# Minibinder replacements against an oyster C-type lectin domain

A tryptophan sits between a helical face and a run of acidic loops on the target, a C-type lectin domain-containing protein from oysters (Ostreidae). An 85-residue minibinder meets this surface with its first two helices.

Target sequence: MKLLFVLFLKAFVASATQCPGGWAPHASSCYAFETSAREHWAMASYFCSLHEAYLVEINSATENDFLIKHLTAMGVNADFWIGLTDDSMEGTWEWLPAGANPGYTAWAPGQPDNGHNEDCALLSHSRNYLWNDDQCDNSHYFICEKEANHGNSIIIG

Starting binder: RPSLLEALVARASEAIGALEANPTPETLRLARRRVKLASEVNDAAEEYNAATGERPDDDPKVREDKRQHRRLKAAVERGERLLAQ

This is the structural model for those sequences.
């Protein structure tokens, strides 16, 4: 009975990433690329927290590639703070506020160097957005990240 | 979920506790650095609020930030008493 075979099409509920206006979705997160003003690391962190977000935490090559593509498309010739900071003289880097040591890294060659200053990490435009360290008191643009809201969607296929 | 300042203050308090348990140059350095970072974020919050005036004192974010600042101050005072011995 080939002509009478009716494929049962189920409505599939698919989770759609939802982000506030002006935030770019990727995977389970929303990202804001803040270029209104350059801020030192602590102020940039605080700005992100006002939107229930944090300075971006980069946990995979796929996430890093997304950020680089977005920054390249923006065409802004500037560096961007990320949420990684050196918390000790021994060069111990941690993502804040989570407090985790980085598993994935994308440091530019020879970076980070072991200076005397407290250091924070950024995506360096001159190094094709590979990671570099700088004094946390210097001012840069920055990227905020927060968890995306997942709305249910019906996909009729 | 803890706020940014809550997380930083908890980390500073933990480092001061480690200094209390085992005073070494390393535990002192860690405590100082974590206190400094928490203080810098608190100062950024105060600077933002003073410049914009957009958040009144009864705003939940402002109240939480002030609570965390009091916790940080108490932890710092505890560490300073330790070093004065």
């Amino acid at each position: 009975m080939k002509l009478l075979f009716v494929l049962f099409l189920k409505a599939f509920v698919a989770s759609a990433t939802q982000c506030p206006g002006g935030w770019a979705p990727h995977a389970s997160s929303c990202y804001a690329f803040e270029t209104s003003a350059r801020e030192h690391w602590a102020m940039a962190s605080y700005f992100c927290s006002l939107h229930e977000a944090y300075l971006v935490e980069i946990n995979s090559a796929t996430e890093n590639d997304f950020l680089i593509k977005h920054l390249t498309a923006m065409g802004v010739n500037a560096d961007f703070w990320i949420g990684l900071t050196d918390d000790s003289m021994e060069g111990t880097w941690e993502w804040l506020p989570a407090g985790a040591n980085p598993g994935y890294t994308a440091w530019a060659p020879g970076q980070p160097d072991n200076g005397h200053n407290e250091d924070c990490a950024l995506l360096s435009h001159s190094r094709n957005y590979l990671w570099n360290d700088d004094q946390c008191d210097n001012s840069h643009y920055f990227i905020c990240e927060k968890e995306a809201n997942h709305g249910n969607s019906i996909i009729i296929g | 979920r803890p706020s940014l300042l809550e997380a930083l203050v908890a980390r500073a308090s933990e480092a001061i506790g480690a200094l209390e348990a085992n005073p070494t140059p390393e535990t002192l350095r860690l405590a100082r650095r974590r206190v400094k970072l928490a203080s810098e974020v608190n100062d950024a919050a105060e600077e933002y609020n003073a410049a914009t005036g957009e958040r009144p004192d009864d705003d939940p974010k402002v109240r939480e930030d002030k609570r965390q600042h009091r916790r940080l101050k108490a932890a710092v005072e505890r560490g300073e008493r330790l070093l004065a011995q």

All structures here are computed, and each outcome is a prediction drawn from the modelled interface, with nothing measured. Each mutant is made from and compared with the baseline, the best design so far, and its replacements carry forward only when it becomes the new baseline.

## 1. L4K and N49I

The mutant with L4K and N49I is predicted to bind worse. Binder Leu4, in helix 1, rests against target Ser45, Ser49 and Pro97. Lysine hydrogen-bonds to Ser45 and keeps Pro97 but leaves Ser49. In helix 2, binder Asn49 only grazes target Tyr46, and isoleucine finds no lasting partner. Poorer packing at position 4 is a plausible cause, though the replacements are not separated.

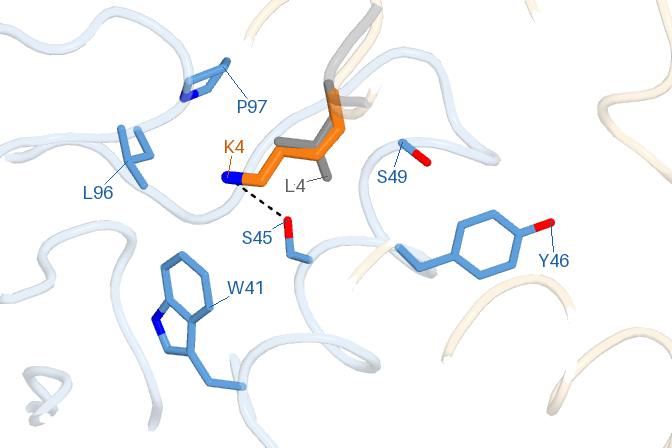
L4K near target Ser45, Ser49 and Pro97, with the old side chain gray, the new one orange and target residues blue. Here and below, any dashes link polar atoms that lie close in one sampled model; only those that persist from model to model count as bonds in the text.

## 2. L37R and Y48V

Together, L37R and Y48V give a mutant predicted to bind better, and it becomes the baseline. Both lie in helix 2. Binder Leu37 touches only target Trp41, while the longer arginine also reaches Thr85 and Leu96, bringing positive charge toward an acidic loop. Binder Val48 keeps the tyrosine's contacts with target Tyr46 and Phe47 and trades Leu50 for Met43. Either replacement could supply the gain.

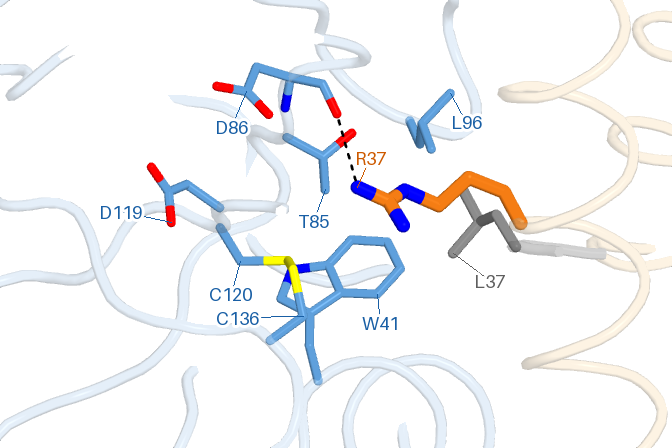
L37R with target Trp41, Thr85, Asp86 and Leu96.

## 3. L30V and E40D

With L30V and E40D, predicted binding improves, and both join the baseline. In helix 2, binder Leu30 merely brushes target Asp87, whereas the compact valine settles against Ser88 and Met89. Binder position 40 still faces a like charge, now target Asp137 instead of Glu118, and binder Arg33 gains a hydrogen bond to the backbone of target Asn117. A closer fit along these loops may explain the pair's benefit.

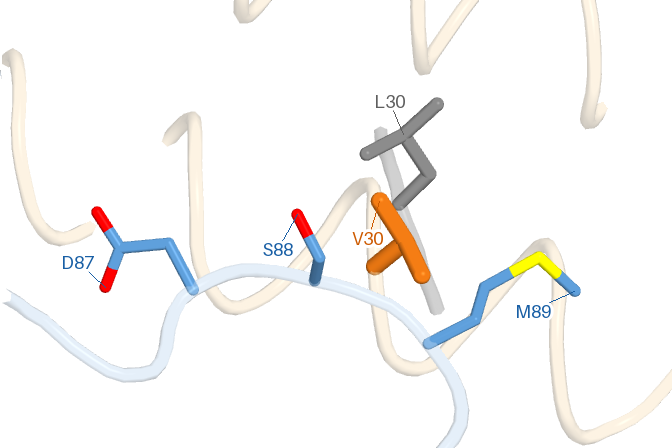
L30V beside target Asp87, Ser88 and Met89.

## 4. S3T

S3T leaves predicted binding about the same, so the baseline stands. Neither serine nor threonine, in the binder's opening loop, holds a contact with the target. The bond from binder Arg33 to target Asn117 disappears without evident cost.

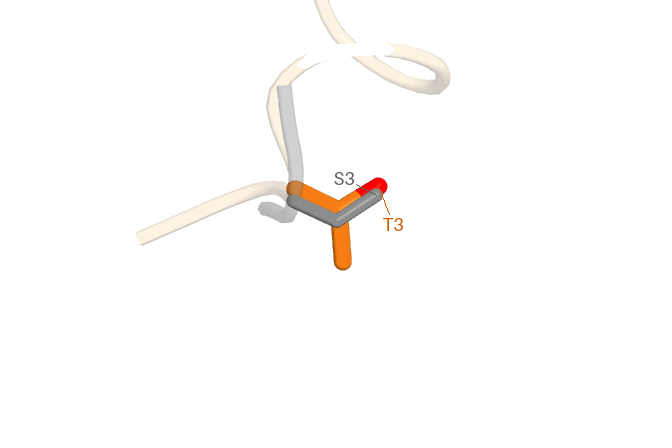
S3T, with no target residue near enough to draw.

## 5. R34Y and A44I

The R34Y and A44I mutant is predicted to bind about as well as the baseline and is not kept. In helix 2, binder Arg34 forms a salt bridge with target Glu94; tyrosine substitutes a hydrogen bond and leans on Asp87. Binder Ile44 extends alanine's contact with target Met43 to Ala42 and Tyr46. Meanwhile, binder Leu8 and Arg11 leave target Leu96, so gains and losses may cancel.

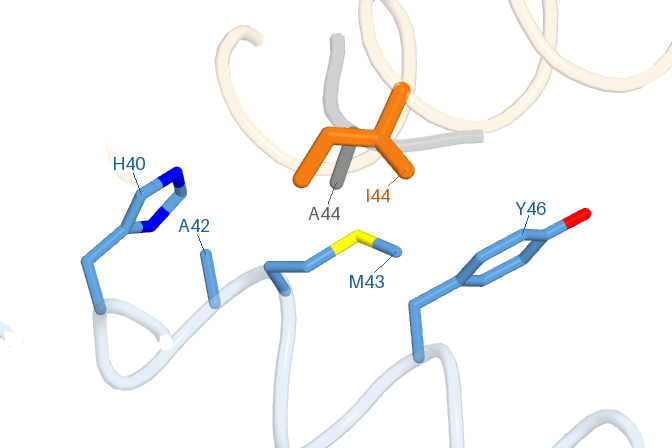
A44I with target Ala42, Met43 and Tyr46.

## 6. R37N

R37N alone makes predicted binding far worse. In the baseline, binder Arg37 lies along target Trp41, Thr85 and Leu96 and forms a salt bridge with Asp87. The short, neutral asparagine touches only target Ala42, and binder Arg33 and Arg34 also lose salt bridges. This part of the site appears to reward arginine's combination of reach and charge.

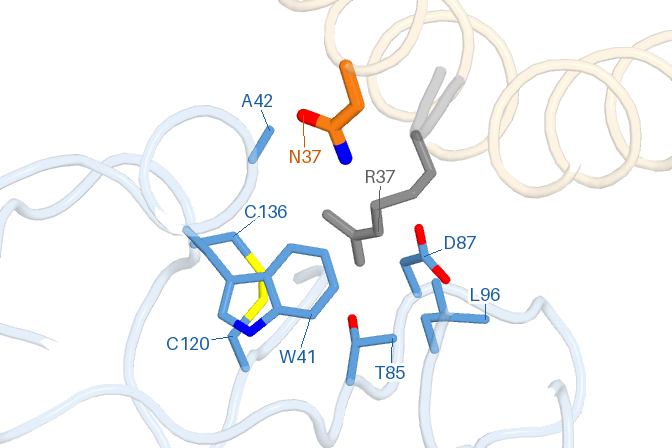
R37N among target Trp41, Ala42, Thr85, Asp87 and Leu96.

## 7. R11K

The R11K mutant is predicted to bind worse. Binder Arg11, in helix 1, pairs with target Glu94 and covers Leu96. Lysine pairs with Glu94 and Asp87 but gives up Leu96, while binder Arg37 loses its own bridge to Asp87. Positive charge alone seems insufficient, and the lysine may compete for a neighbour's partner.

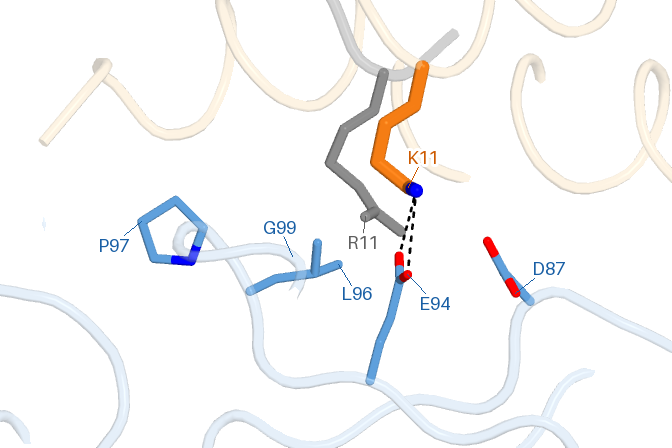
R11K near target Asp87, Glu94 and Leu96.

## 8. L4W and T27L

Predicted binding worsens with L4W and T27L. Binder Trp4 retains leucine's contacts with target Ser45 and Ser49 and spreads onto Trp41, Tyr54, Leu96 and Pro97. Binder position 27, in helix 2, has no stable contact before or after. Elsewhere, links to target Met89, Glu94 and Asn117 are lost, so the bulky ring may gain local contact at the expense of the wider fit.

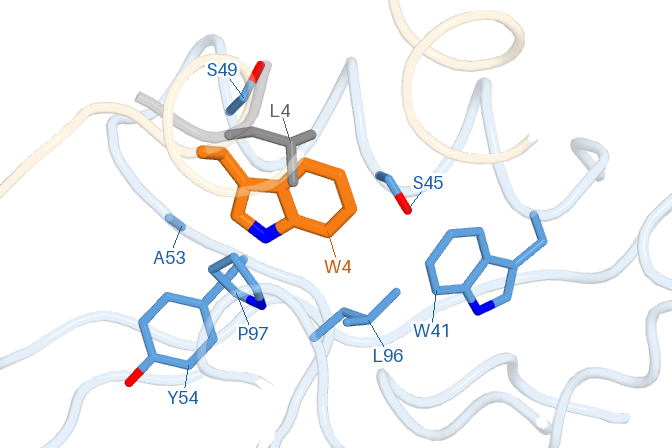
L4W with target Trp41, Ser45, Ser49, Tyr54, Leu96 and Pro97.

## 9. E26R and A44L

Combining E26R and A44L yields a mutant predicted to bind far worse. Binder Glu26, in helix 2, lies against target Met89; arginine instead forms a salt bridge with Glu90. Binder Leu44 keeps target Met43 and adds Tyr46. These local contacts look reasonable and do not explain the drop, although binder Arg33 losing its salt bridge to target Asp86 may contribute.

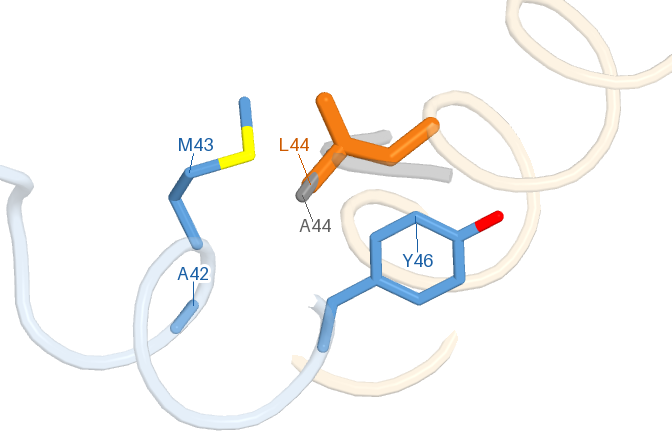
A44L beside target Ala42, Met43 and Tyr46.

## 10. R33L and A44G

With R33L and A44G, the design is predicted to bind much worse. Binder Arg33, in helix 2, hydrogen-bonds to the backbones of target Asp86 and Asn117 and pairs with the charge of Asp86. Leucine can do neither and simply rests against target Asp87 and Glu118. Binder Gly44, lacking alanine's methyl group, scarcely reaches target Met43. Both losses could matter.

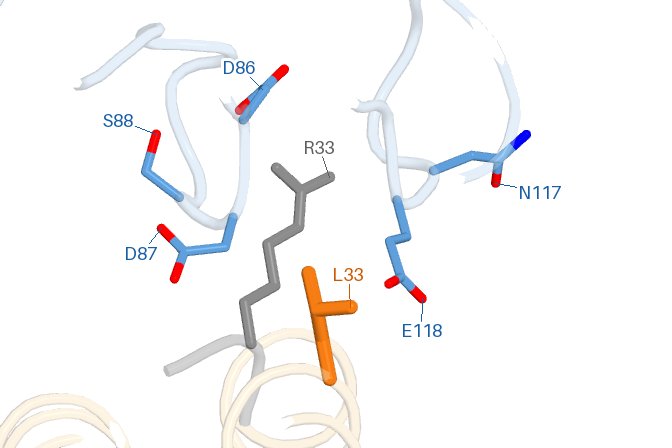
R33L with target Asp86, Asp87, Asn117 and Glu118.

## 11. R11E and R37I

R11E with R37I weakens predicted binding. Binder Glu11 loses arginine's hold on target Glu94 and Leu96 and only skims Pro97. Binder Ile37 keeps target Leu96 but drops Trp41, Thr85 and the Asp87 salt bridge. The binder also shifts on the target, plausibly because it no longer complements the acidic loops.

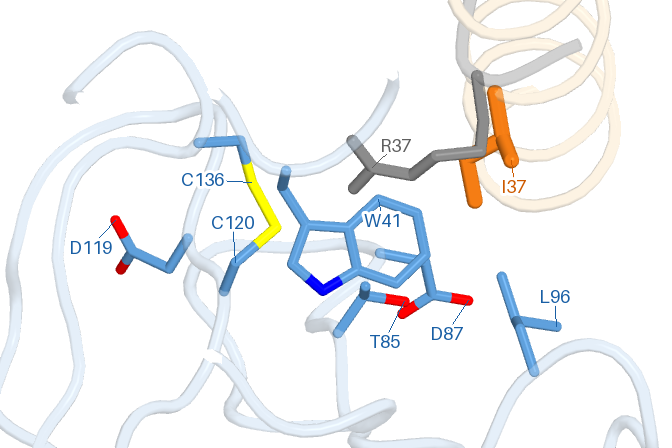
R37I among target Trp41, Thr85, Asp87 and Leu96.

## 12. L4Y and A44I

The mutant carrying L4Y and A44I is predicted to bind far worse. In the baseline, binder Leu4 meets target Ser45 and Ser49, and binder Ala44 meets target Met43. The mutant cannot be placed reliably, so its contacts are unknown. A44I is tolerated in mutant 5, which casts suspicion on the tyrosine or the combination.

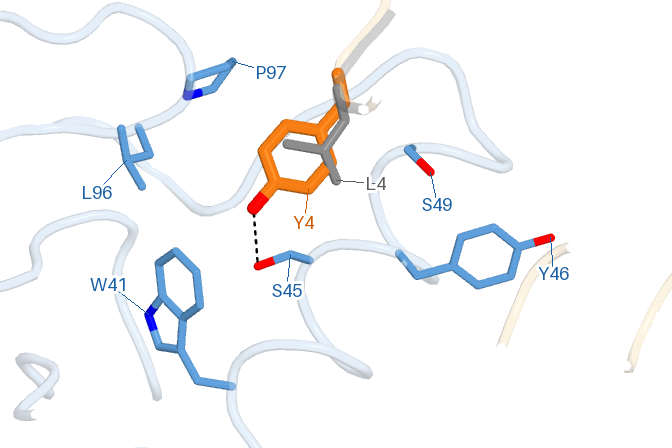
L4Y with target Trp41, Ser45, Ser49 and Pro97.

## 13. R37S

Predicted binding falls sharply with R37S. Binder Ser37 makes only glancing contact with target Ala42, giving up arginine's contacts with Trp41, Thr85, Leu96 and Asp87. Binder Leu4, Leu8 and Val30 lose packing too. Like asparagine, a small polar side chain seems unable to span this gap.

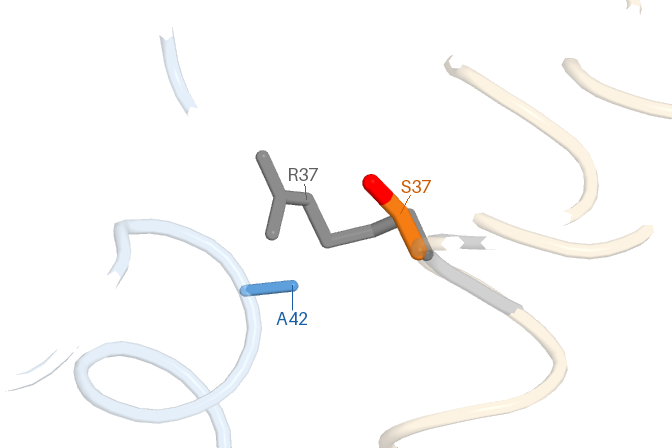
R37S near target Ala42, with the old binder laid onto the new pose.

## 14. R37K and V41L

The R37K and V41L mutant is predicted to bind worse. Binder Lys37 reaches target Trp41, Thr85 and Asp87 and hydrogen-bonds to Thr85, but lacks arginine's salt bridge and Leu96 contact. Farther along helix 2, binder Leu41 keeps valine's contact with target Tyr46 and loses Ala42. Arginine's flat, charged head may fit better than an amine, though V41L could share the cost.

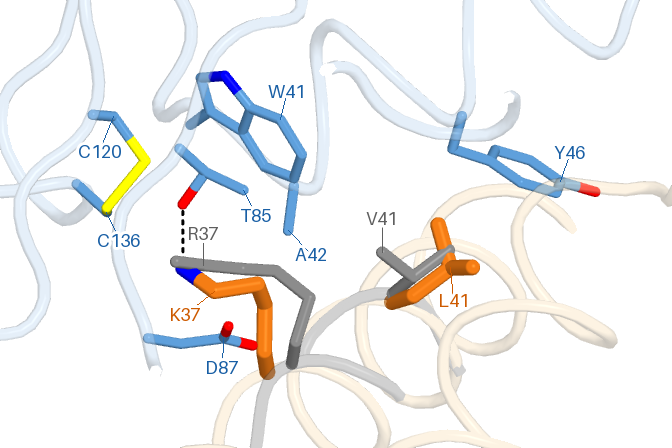
R37K and V41L with target Trp41, Ala42, Tyr46, Thr85 and Asp87.

## 15. L4Y and A44M

Pairing L4Y with A44M makes predicted binding far worse. No dependable arrangement emerges, so the fate of the old contacts with target Ser45, Ser49 and Met43 is unclear. As in mutant 12, both binder side chains grow, and they may crowd the target's helical face.

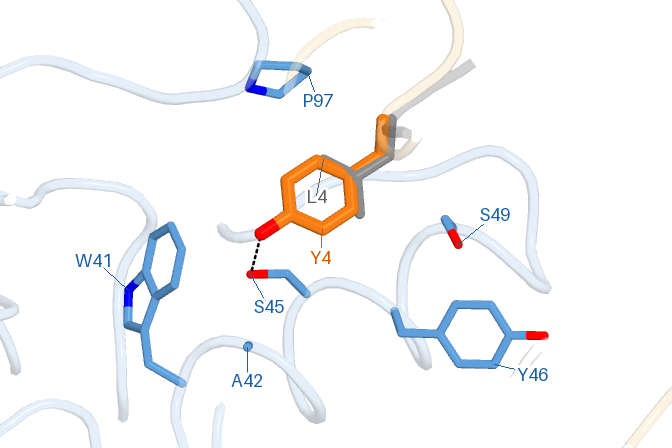
L4Y with target Ala42, Ser45, Tyr46 and Ser49.

## 16. T27W and V30N

T27W and V30N leave predicted binding essentially unchanged, and neither is kept. Binder Trp27 reaches target Met89, which threonine does not. Binder Asn30 exchanges valine's packing for backbone-mediated hydrogen bonds with target Asp87 and Ser88. Binder Arg37 loses target Trp41 and the Asp87 bridge but hydrogen-bonds to Thr85 and Asp86. The loop seems to accept either arrangement.

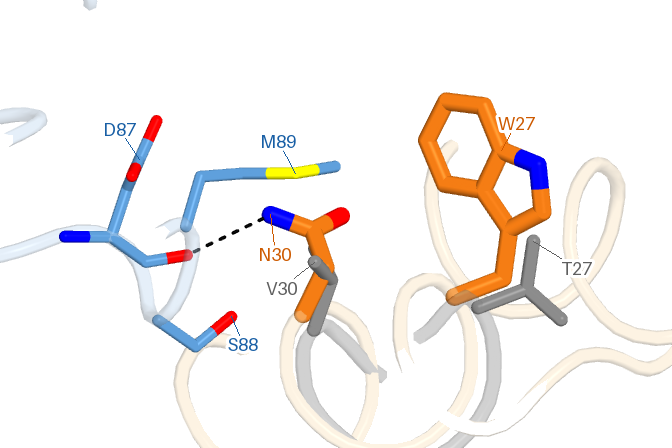
V30N and T27W beside target Asp87, Ser88 and Met89.

## 17. L4E and R33Q

With L4E and R33Q, the mutant is predicted to bind far worse. Binder Glu4 hydrogen-bonds to target Ser45 and touches Pro97 but leaves Ser49. Binder Gln33 merely lies against target Glu118, without arginine's bonds to Asp86 and Asn117. Both replacements make the binder more negative, which probably suits this acidic surface poorly.

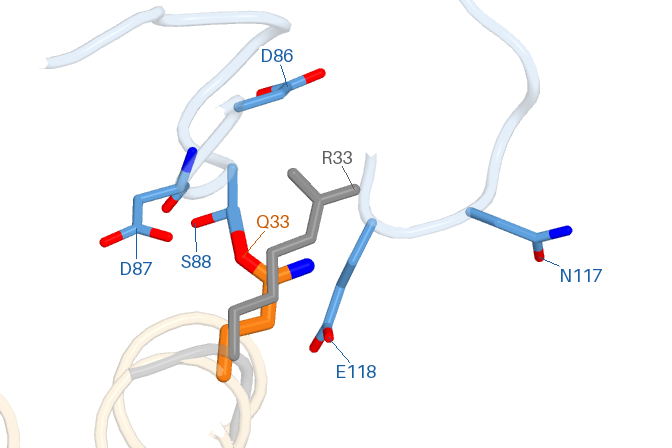
R33Q near target Asp86, Asp87, Asn117 and Glu118.

## 18. A45V

The A45V mutant is predicted to bind far better and becomes the baseline. Binder position 45, in helix 2, meets target Tyr46 before and after, but valine offers the ring more nonpolar surface. Binder Arg1 and Pro2 now reach target Pro97, and binder Arg29 reaches target Glu90, while some links elsewhere lapse, including binder Arg34's bridge to target Glu94. Snugger packing and these adjustments may together explain the gain.

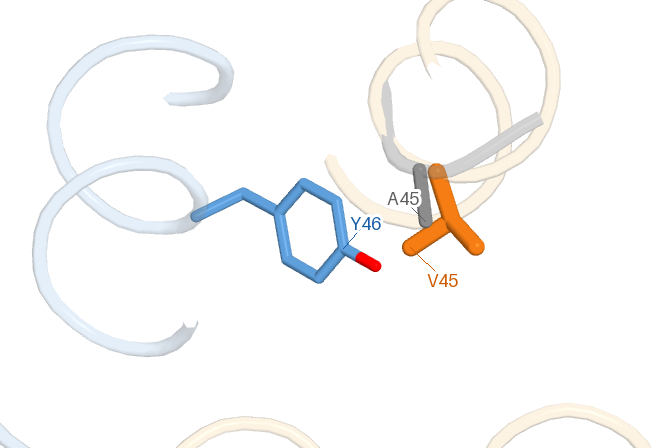
A45V beside target Tyr46.

## The final design

The best design is mutant 18, which carries L30V, L37R, E40D, A45V and Y48V. It is predicted to bind far better than the start, and its interface is modelled with confidence.

Final binder: RPSLLEALVARASEAIGALEANPTPETLRVARRRVKRASDVNDAVEEVNAATGERPDDDPKVREDKRQHRRLKAAVERGERLLAQ

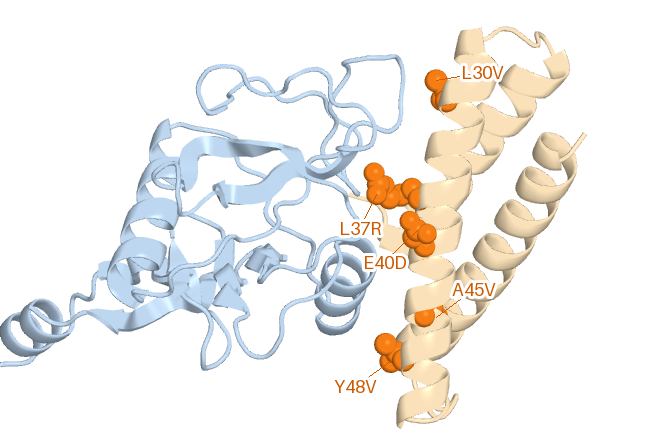
The final complex, with the target pale blue, the binder pale orange and side chains that differ from the start as orange spheres.

## What this target wants from a binder

The predictions favor arginines facing the target's acidic loops. The clearest case is binder Arg37, which spans target Trp41, Thr85 and Asp87. Binder Arg11, at target Glu94 and Leu96, outperforms lysine. Binder Arg33, at target Asp86, also looks valuable, though it is replaced only alongside other residues.

Against the target's helical face, the predictions favor compact nonpolar side chains, above all binder Val45 on target Tyr46. Binder Leu4, Val41, Ala44 and Val48 complete that patch, while binder position 30 accepts valine or, alongside Trp27, asparagine at the Ser88 loop of the target.

They disfavor short side chains at binder position 37 and, on the evidence of paired replacements, aromatic or charged residues at position 4 and loss of positive charge at 11 or 33. Added bulk can touch more of the target without improving predicted binding.